User: The target is the C-type lysozyme inhibitor domain-containing protein from Phormidesmis priestleyi, possibly just one domain of it.
Target sequence: MFCLHLCHENTCSQGKAFVATFTQDKAKVTLLDTRQVLRMRQVRSGSGIQYVNAGYHLFSKGKEARIEINNKPAYENCVTP
Starting minibinder: SNHSNLSMKKVRRVLKKASKLVKRAKKTGSPAAKKEAIAYVEKNQKTMEAFQDYMMDVEDSLDEGELSMEYMIVKGAYMRFPQELQELMNQ

Predicted structure:
Amino acid sequence: MFCLHLCHENTCSQGKAFVATFTQDKAKVTLLDTRQVLRMRQVRSGSGIQYVNAGYHLFSKGKEARIEINNKPAYENCVTP
Amino acid sequence: SNHSNLSMKKVRRVLKKASKLVKRAKKTGSPAAKKEAIAYVEKNQKTMEAFQDYMMDVEDSLDEGELSMEYMIVKGAYMRFPQELQELMNQ
Repeated sequence: MFCLHLCHENTCSQGKAFVATFTQDKAKVTLLDTRQVLRMRQVRSGSGIQYVNAGYHLFSKGKEARIEINNKPAYENCVTP
Repeated sequence: SNHSNLSMKKVRRVLKKASKLVKRAKKTGSPAAKKEAIAYVEKNQKTMEAFQDYMMDVEDSLDEGELSMEYMIVKGAYMRFPQELQELMNQ
């Protein structure tokens, strides 16, 4: 996937990656291994920023991110360039 | 647009077939079956995005007791499917 300037490509452990696009209170996440696209909404978080849709949780803090699926790690140690 | 053209029956059928394809690929270990499962997910991504928007809208607007049984069944399938797919991809 080619991302010019509004996307945040996240390189994660085990060769996984996702791309995220953020608006004021939403995120659109493309999981590059499965080609799934997730439309997520921001929720309150005590540390960093969290987005959710059903069982998907995206946690973002600074240049670091991770994704949980049904409370289990799925995309870990993700960083944006 | 919004979810006005979304059918819970269609979403349910997509999730059922996607799960069947993923399970078959996991069982056989076939690279072709894996590609078929992923292609089906990609083909139906617009339907899944519409359902994702629908879930956010209805759960913002309706109490749990106002949600239909069909919606709850489809949501359950939706929540289980990502783990099934991740397990295939990690195989």

Reply: All structures and binding effects here come from computation, not measurement.

User: Describe how the D53R variant binds compared with the starting design.

Reply: It is predicted to bind far more weakly. Asp53, in binder helix 2, forms a salt bridge with target Arg39. Arginine there yields no reliable pose, plausibly because attraction becomes repulsion. The starting sequence remains the working design.

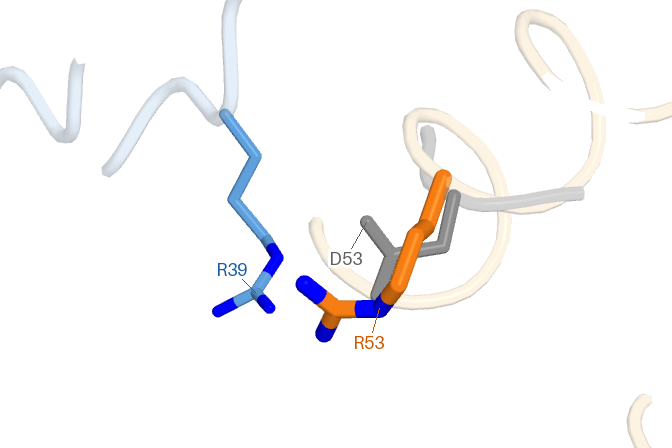
D53R overlaid on the earlier pose, with the old side chain gray, the new one orange and target Arg39 blue. These views use one predicted model apiece and draw its polar contacts as dashes; the description keeps to bonds found in a majority of the models.

User: Tag the Q83E variant as better, worse or a tie.

Reply: Better, by prediction. Gln83, in binder helix 3, only grazes target Ile69, Asn70 and Lys72. Glutamate rests against Asn70 and hydrogen-bonds to it, which probably explains the gain. Q83E joins the working design.

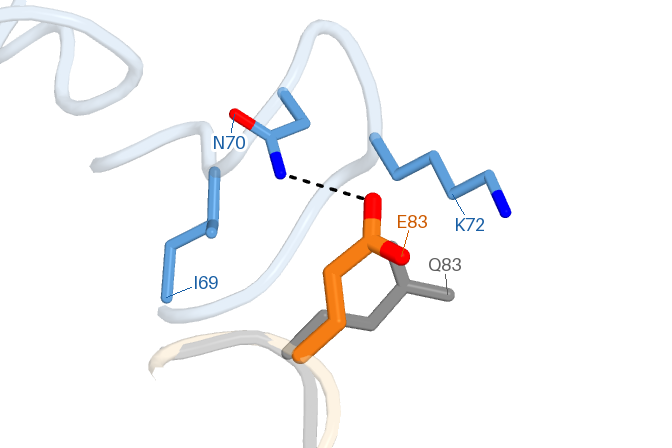
Q83E with target Ile69, Asn70 and Lys72.

User: Consider L85F with N90D. Does the pair raise, lower or preserve binding?

Reply: It lowers predicted binding. In binder helix 3, Phe85 lies against target Thr34 and Gln36 as leucine does, while Asp90 turns a faint contact with target Lys16 into a salt bridge. These contacts don't explain the loss, and the pair is dropped.

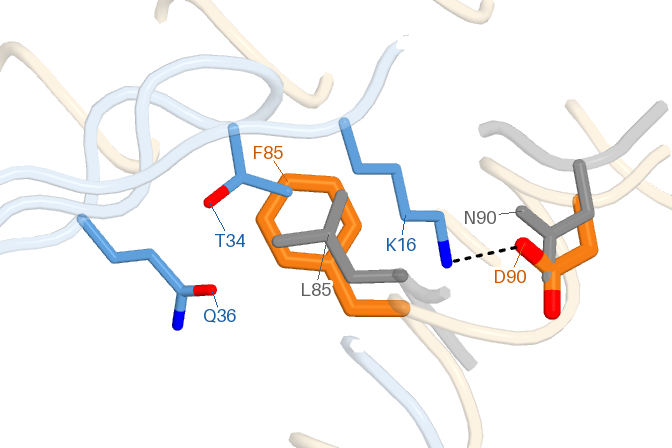
L85F and N90D with target Lys16, Thr34 and Gln36.

User: How would E49Q change engagement with the target?

Reply: It sharply weakens modelled engagement. Glu49, in binder helix 2, lies against target Val37 and Arg39 and forms a salt bridge with the arginine. Glutamine is similar in shape but neutral, and leaves no dependable pose, so the charge appears essential. Glu49 stays.

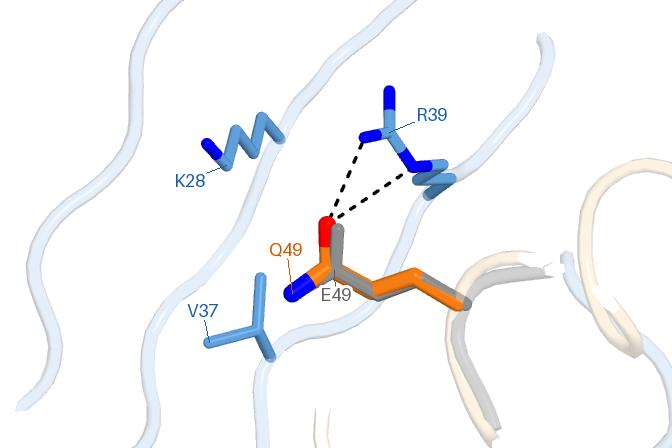
E49Q with target Lys28, Val37 and Arg39.

User: Is V74N an improvement or a regression over the working design?

Reply: A predicted regression, so Val74 stays. Neither residue at this position in binder helix 3 steadily touches the target. Asparagine may support the helix or its packing less well, but the contacts give no answer.

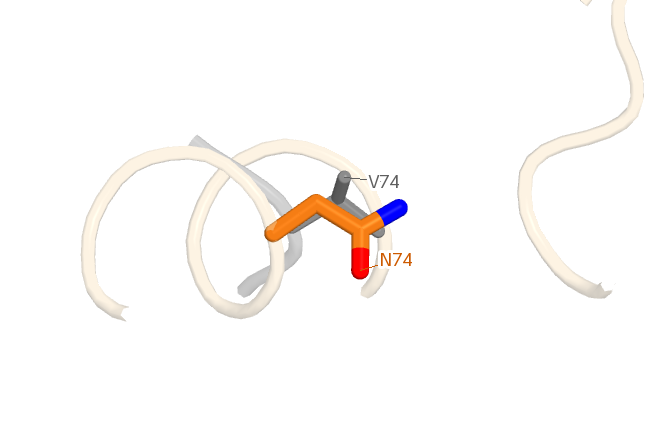
V74N, with no target residue near enough to draw.

User: Determine whether binding rises after R24K.

Reply: No, predicted binding stays about flat. The replacement keeps a positive charge in binder helix 1, and neither side chain makes lasting contact with the target. The working design retains Arg24.

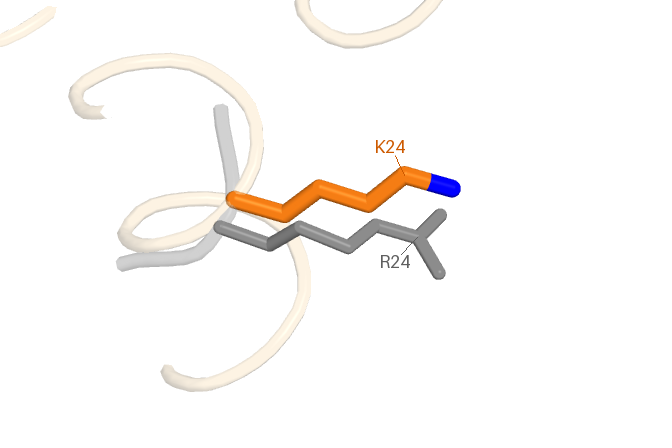
R24K, with no target residue close enough to show.

User: Describe how the variant with N90D alone binds.

Reply: It is expected to bind more weakly than the working design. Binder Asp90 again gains the salt bridge to target Lys16, which asparagine only brushes, but binder Met79 loses its packing against target Ala54. A new salt bridge need not improve the whole interface, and this step is not kept.

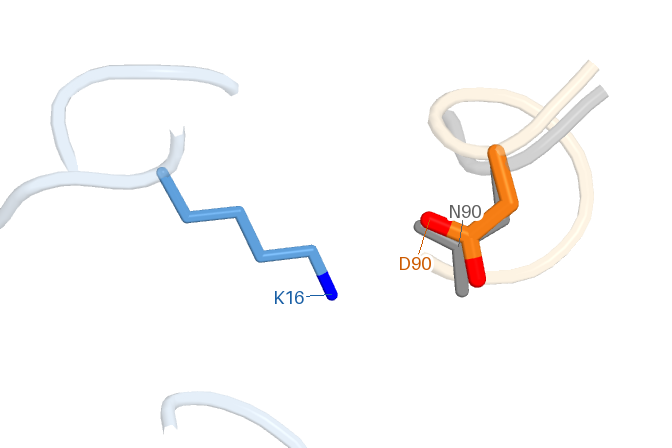
N90D with target Lys16.

User: Is D53Q with E83V better, worse or a tie?

Reply: Far worse in the prediction, and both are discarded. The replacements remove the binder carboxylates that form the salt bridge to target Arg39 and the hydrogen bond to target Asn70. No credible pose emerges, and either change could be responsible.

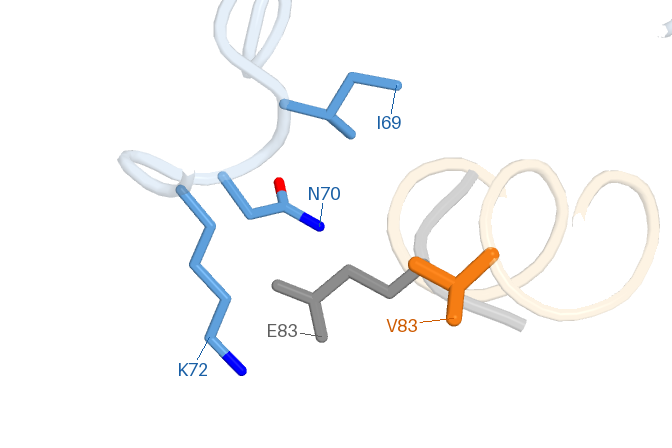
E83V with target Ile69, Asn70 and Lys72.

User: Consider L85F by itself. Does it raise, lower or preserve binding?

Reply: It lowers computed binding, so Leu85 stays. Phenylalanine meets the same target residues as leucine, Thr34 and Gln36, while binder Met79 loses contact with target Ala54. In this version of the binder, the larger ring may shift how helix 3 sits.

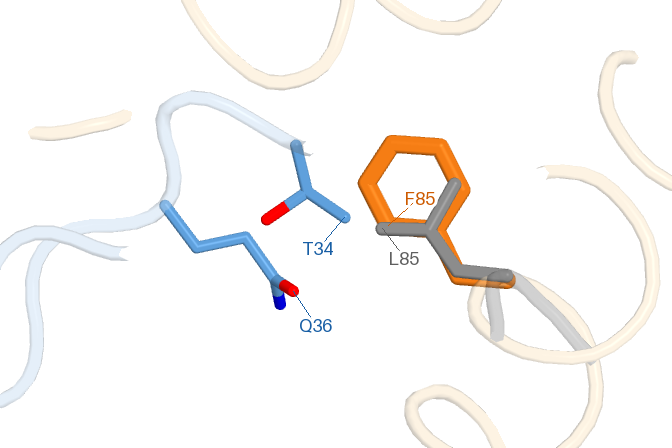
L85F with target Thr34 and Gln36.

User: How would E42I with Q52H change engagement?

Reply: The pair greatly weakens predicted engagement and is set aside. In binder helix 2, Glu42 rests on target Arg35. Gln52 hydrogen-bonds to the backbone of target Val37 and Arg39 and nestles against Leu38 and Asn53. The variant has no trustworthy pose. Histidine may be unable to copy the amide's bonds to that strand, though E42I could also be responsible.

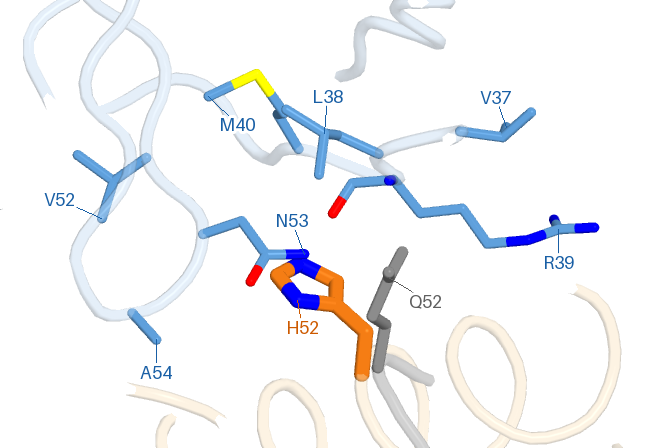
Q52H overlaid on the earlier pose, with target residues including Val37, Leu38, Arg39 and Asn53.

User: For binding, is E49R an improvement or a regression?

Reply: A large predicted regression, so Glu49 remains. Arginine replaces the binder's salt bridge to target Arg39 with a like charge, and no convincing pose results. Since neutral glutamine also fails, losing the attraction seems damaging enough even without repulsion.

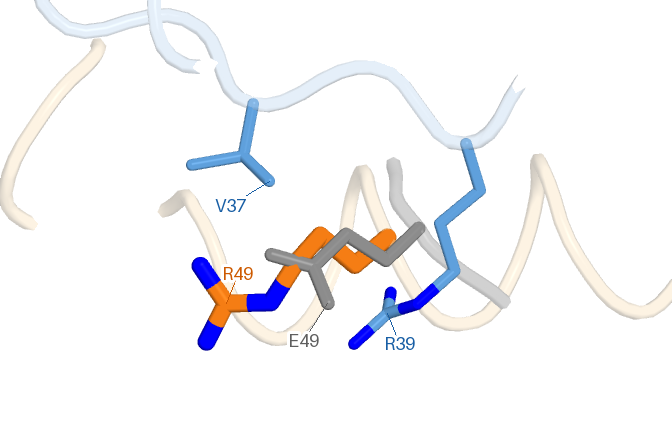
E49R with target Val37 and Arg39.

User: Determine whether binding rises after Q45E.

Reply: No, it is predicted to fall. At this position in binder helix 2, glutamine and glutamate both lie against target Val37, so the contacts don't reveal why. A charge may be less welcome beside that nonpolar side chain. Gln45 stays.

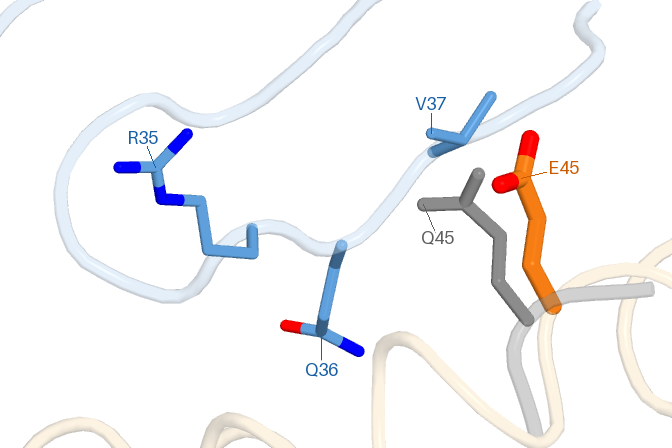
Q45E with target Arg35, Gln36 and Val37.

User: Describe how a variant with Q52I, D60N, Y78D and P82T binds.

Reply: It is modelled to bind far more weakly, and none of these is kept. In binder helix 2, the step removes Gln52's hydrogen bonds to the target backbone and the charge through which Asp60 pairs with target Arg41. In helix 3, it removes Tyr78, which hydrogen-bonds to target Asn53 and leans on Ala54 and Tyr56, and Pro82, which touches target Tyr56 and Ile69. No reliable pose remains, and no replacement can be singled out.

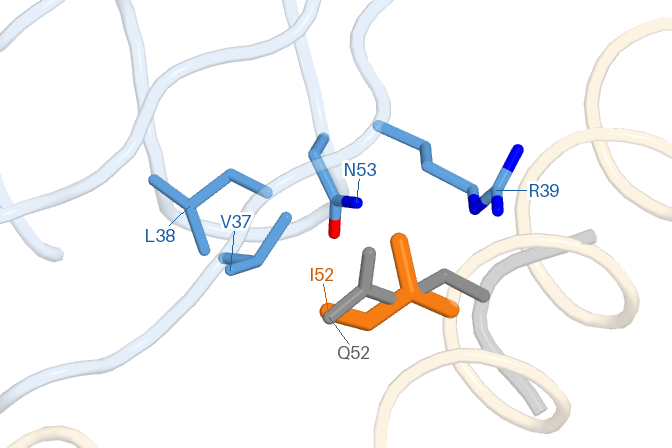
Q52I overlaid on the earlier pose, with target Val37, Leu38, Arg39 and Asn53.

User: Tag D63S with P82N as better, worse or a tie.

Reply: Far better, by prediction, and both enter the working design. Binder loop position 63 has no steady target contact before or after. Asn82 gives up proline's packing on target Ile69 but still rests on Tyr56, and adds hydrogen bonds to Gln36 and Tyr56. Elsewhere, binder Met56 gains packing with target Met40 and Asn53, and binder Asp60 with target Arg41, while binder Glu83 loses its packing on target Asn70. Removing proline may also relax helix 3, though the credit cannot be divided between the replacements.

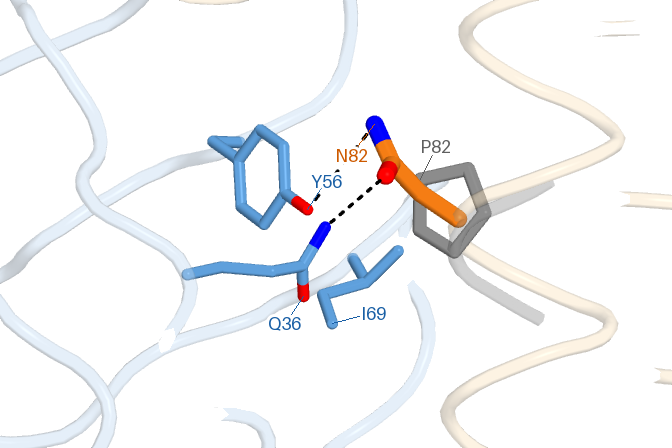
P82N with target Gln36, Tyr56 and Ile69.

User: Consider A37V. Does it raise, lower or preserve binding?

Reply: It raises predicted binding and is carried forward. Neither residue at this position in binder helix 2 steadily contacts the target, so the effect is probably indirect. Binder Val41 now meets target Gln36, and binder Tyr78 hydrogen-bonds to target Asn53. Binder Gln52 trades a backbone hydrogen bond with that asparagine for packing, and binder Met56 loses its newly gained contacts. The bulkier valine may adjust how the helices sit.

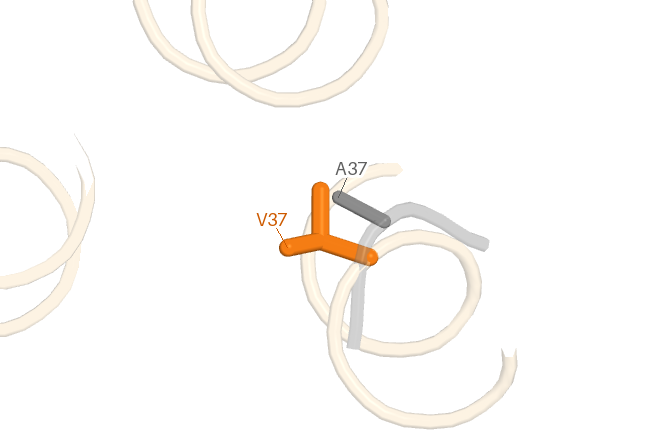
A37V, with no target residue within drawing range.

User: How would L67A, N82G, L85F and N90D together change engagement?

Reply: They strengthen modelled engagement, and all join the working design. Binder loop position 67 stays clear of the target. Gly82 gives up asparagine's hydrogen bonds and only skims target Tyr56 and Ile69. Phe85 keeps the contacts with target Thr34 and Gln36. Asp90 turns a hydrogen bond with target Lys16 into a salt bridge, despite sitting near the like-charged target Asp33.

Elsewhere, binder Tyr78 gains packing on target Tyr56, and binder Glu83 on target Asn70, while binder Gln86 shifts a hydrogen bond from target Lys16 to Asp33. L85F and N90D each hurt in an earlier background, so context seems to matter. Glycine might let helix 3 settle differently, but no variant isolates that.

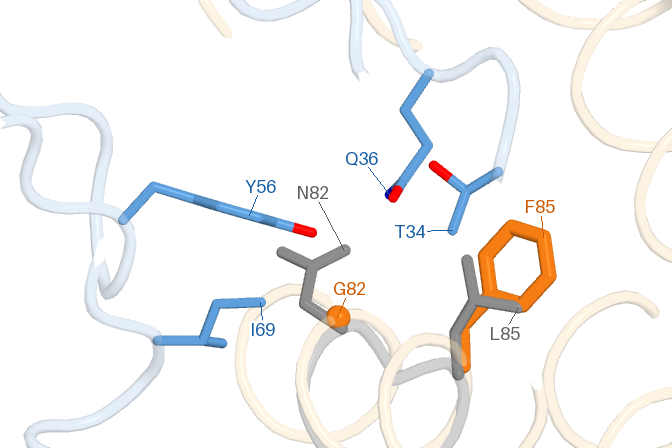
L85F and N82G with target Thr34, Gln36, Tyr56 and Ile69.

User: Is D53N with Q86R an improvement or a regression?

Reply: A large regression in predicted binding, so neither is kept. The binder adopts a different pose. Its Asn53 loses the salt bridge to target Arg39, though it still touches that residue and hydrogen-bonds to the Val37 and Arg39 backbone and to the target's own Asn53. Binder Gln86 hydrogen-bonds to target Asp33 and Tyr75 and packs against Ile69 and Tyr75, whereas Arg86 rests on target Val43. Either replacement could drive the shift.

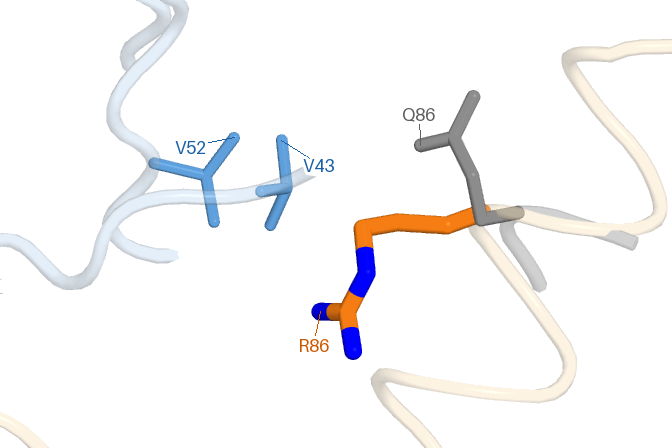
Q86R with target Val43 and Val52, the old binder overlaid on the new pose.

User: Which design comes out best overall?

Reply: The working design carrying A37V, D63S, L67A, P82G, Q83E, L85F and N90D. It is predicted to bind far better than the start, with a confidently modelled interface.
Final sequence: SNHSNLSMKKVRRVLKKASKLVKRAKKTGSPAAKKEVIAYVEKNQKTMEAFQDYMMDVEDSLSEGEASMEYMIVKGAYMRFGEEFQELMDQ

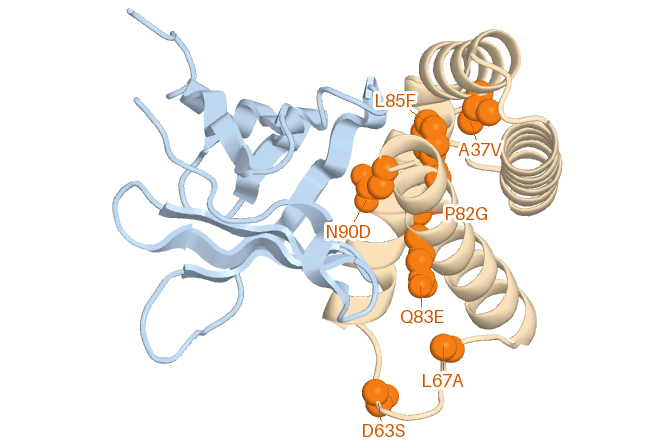
The final complex, with the target pale blue, the binder pale orange and side chains differing from the start as orange spheres.

User: What does this target want from a binder?

Reply: The predictions favor acidic side chains along binder helix 2, facing the target's arginines. Glu49 and Asp53 pair with Arg39, while Glu42 meets Arg35 and Glu59 meets Arg41. Neutral amides at binder positions 45 and 52 hydrogen-bond to the same strand's backbone.

On helix 3, they favor Tyr78 and Met79 covering the area around target Ala54, Glu83 bonding to target Asn70, and Gln86 bonding to target Asp33 and Tyr75, although of these only position 83 is changed alone. Position 82 does best with glycine or asparagine, each introduced alongside other replacements. Phe85 and Asp90 appear in the best design but lower predicted binding when added alone to an earlier one.

The predictions argue against removing or reversing the negative charges facing target Arg39, and against glutamate at binder position 45. Every variant that replaces Gln52 also fares badly, though always with other changes. Positions without target contact deserve care too, since valine is favored over alanine at binder position 37 and over asparagine at 74.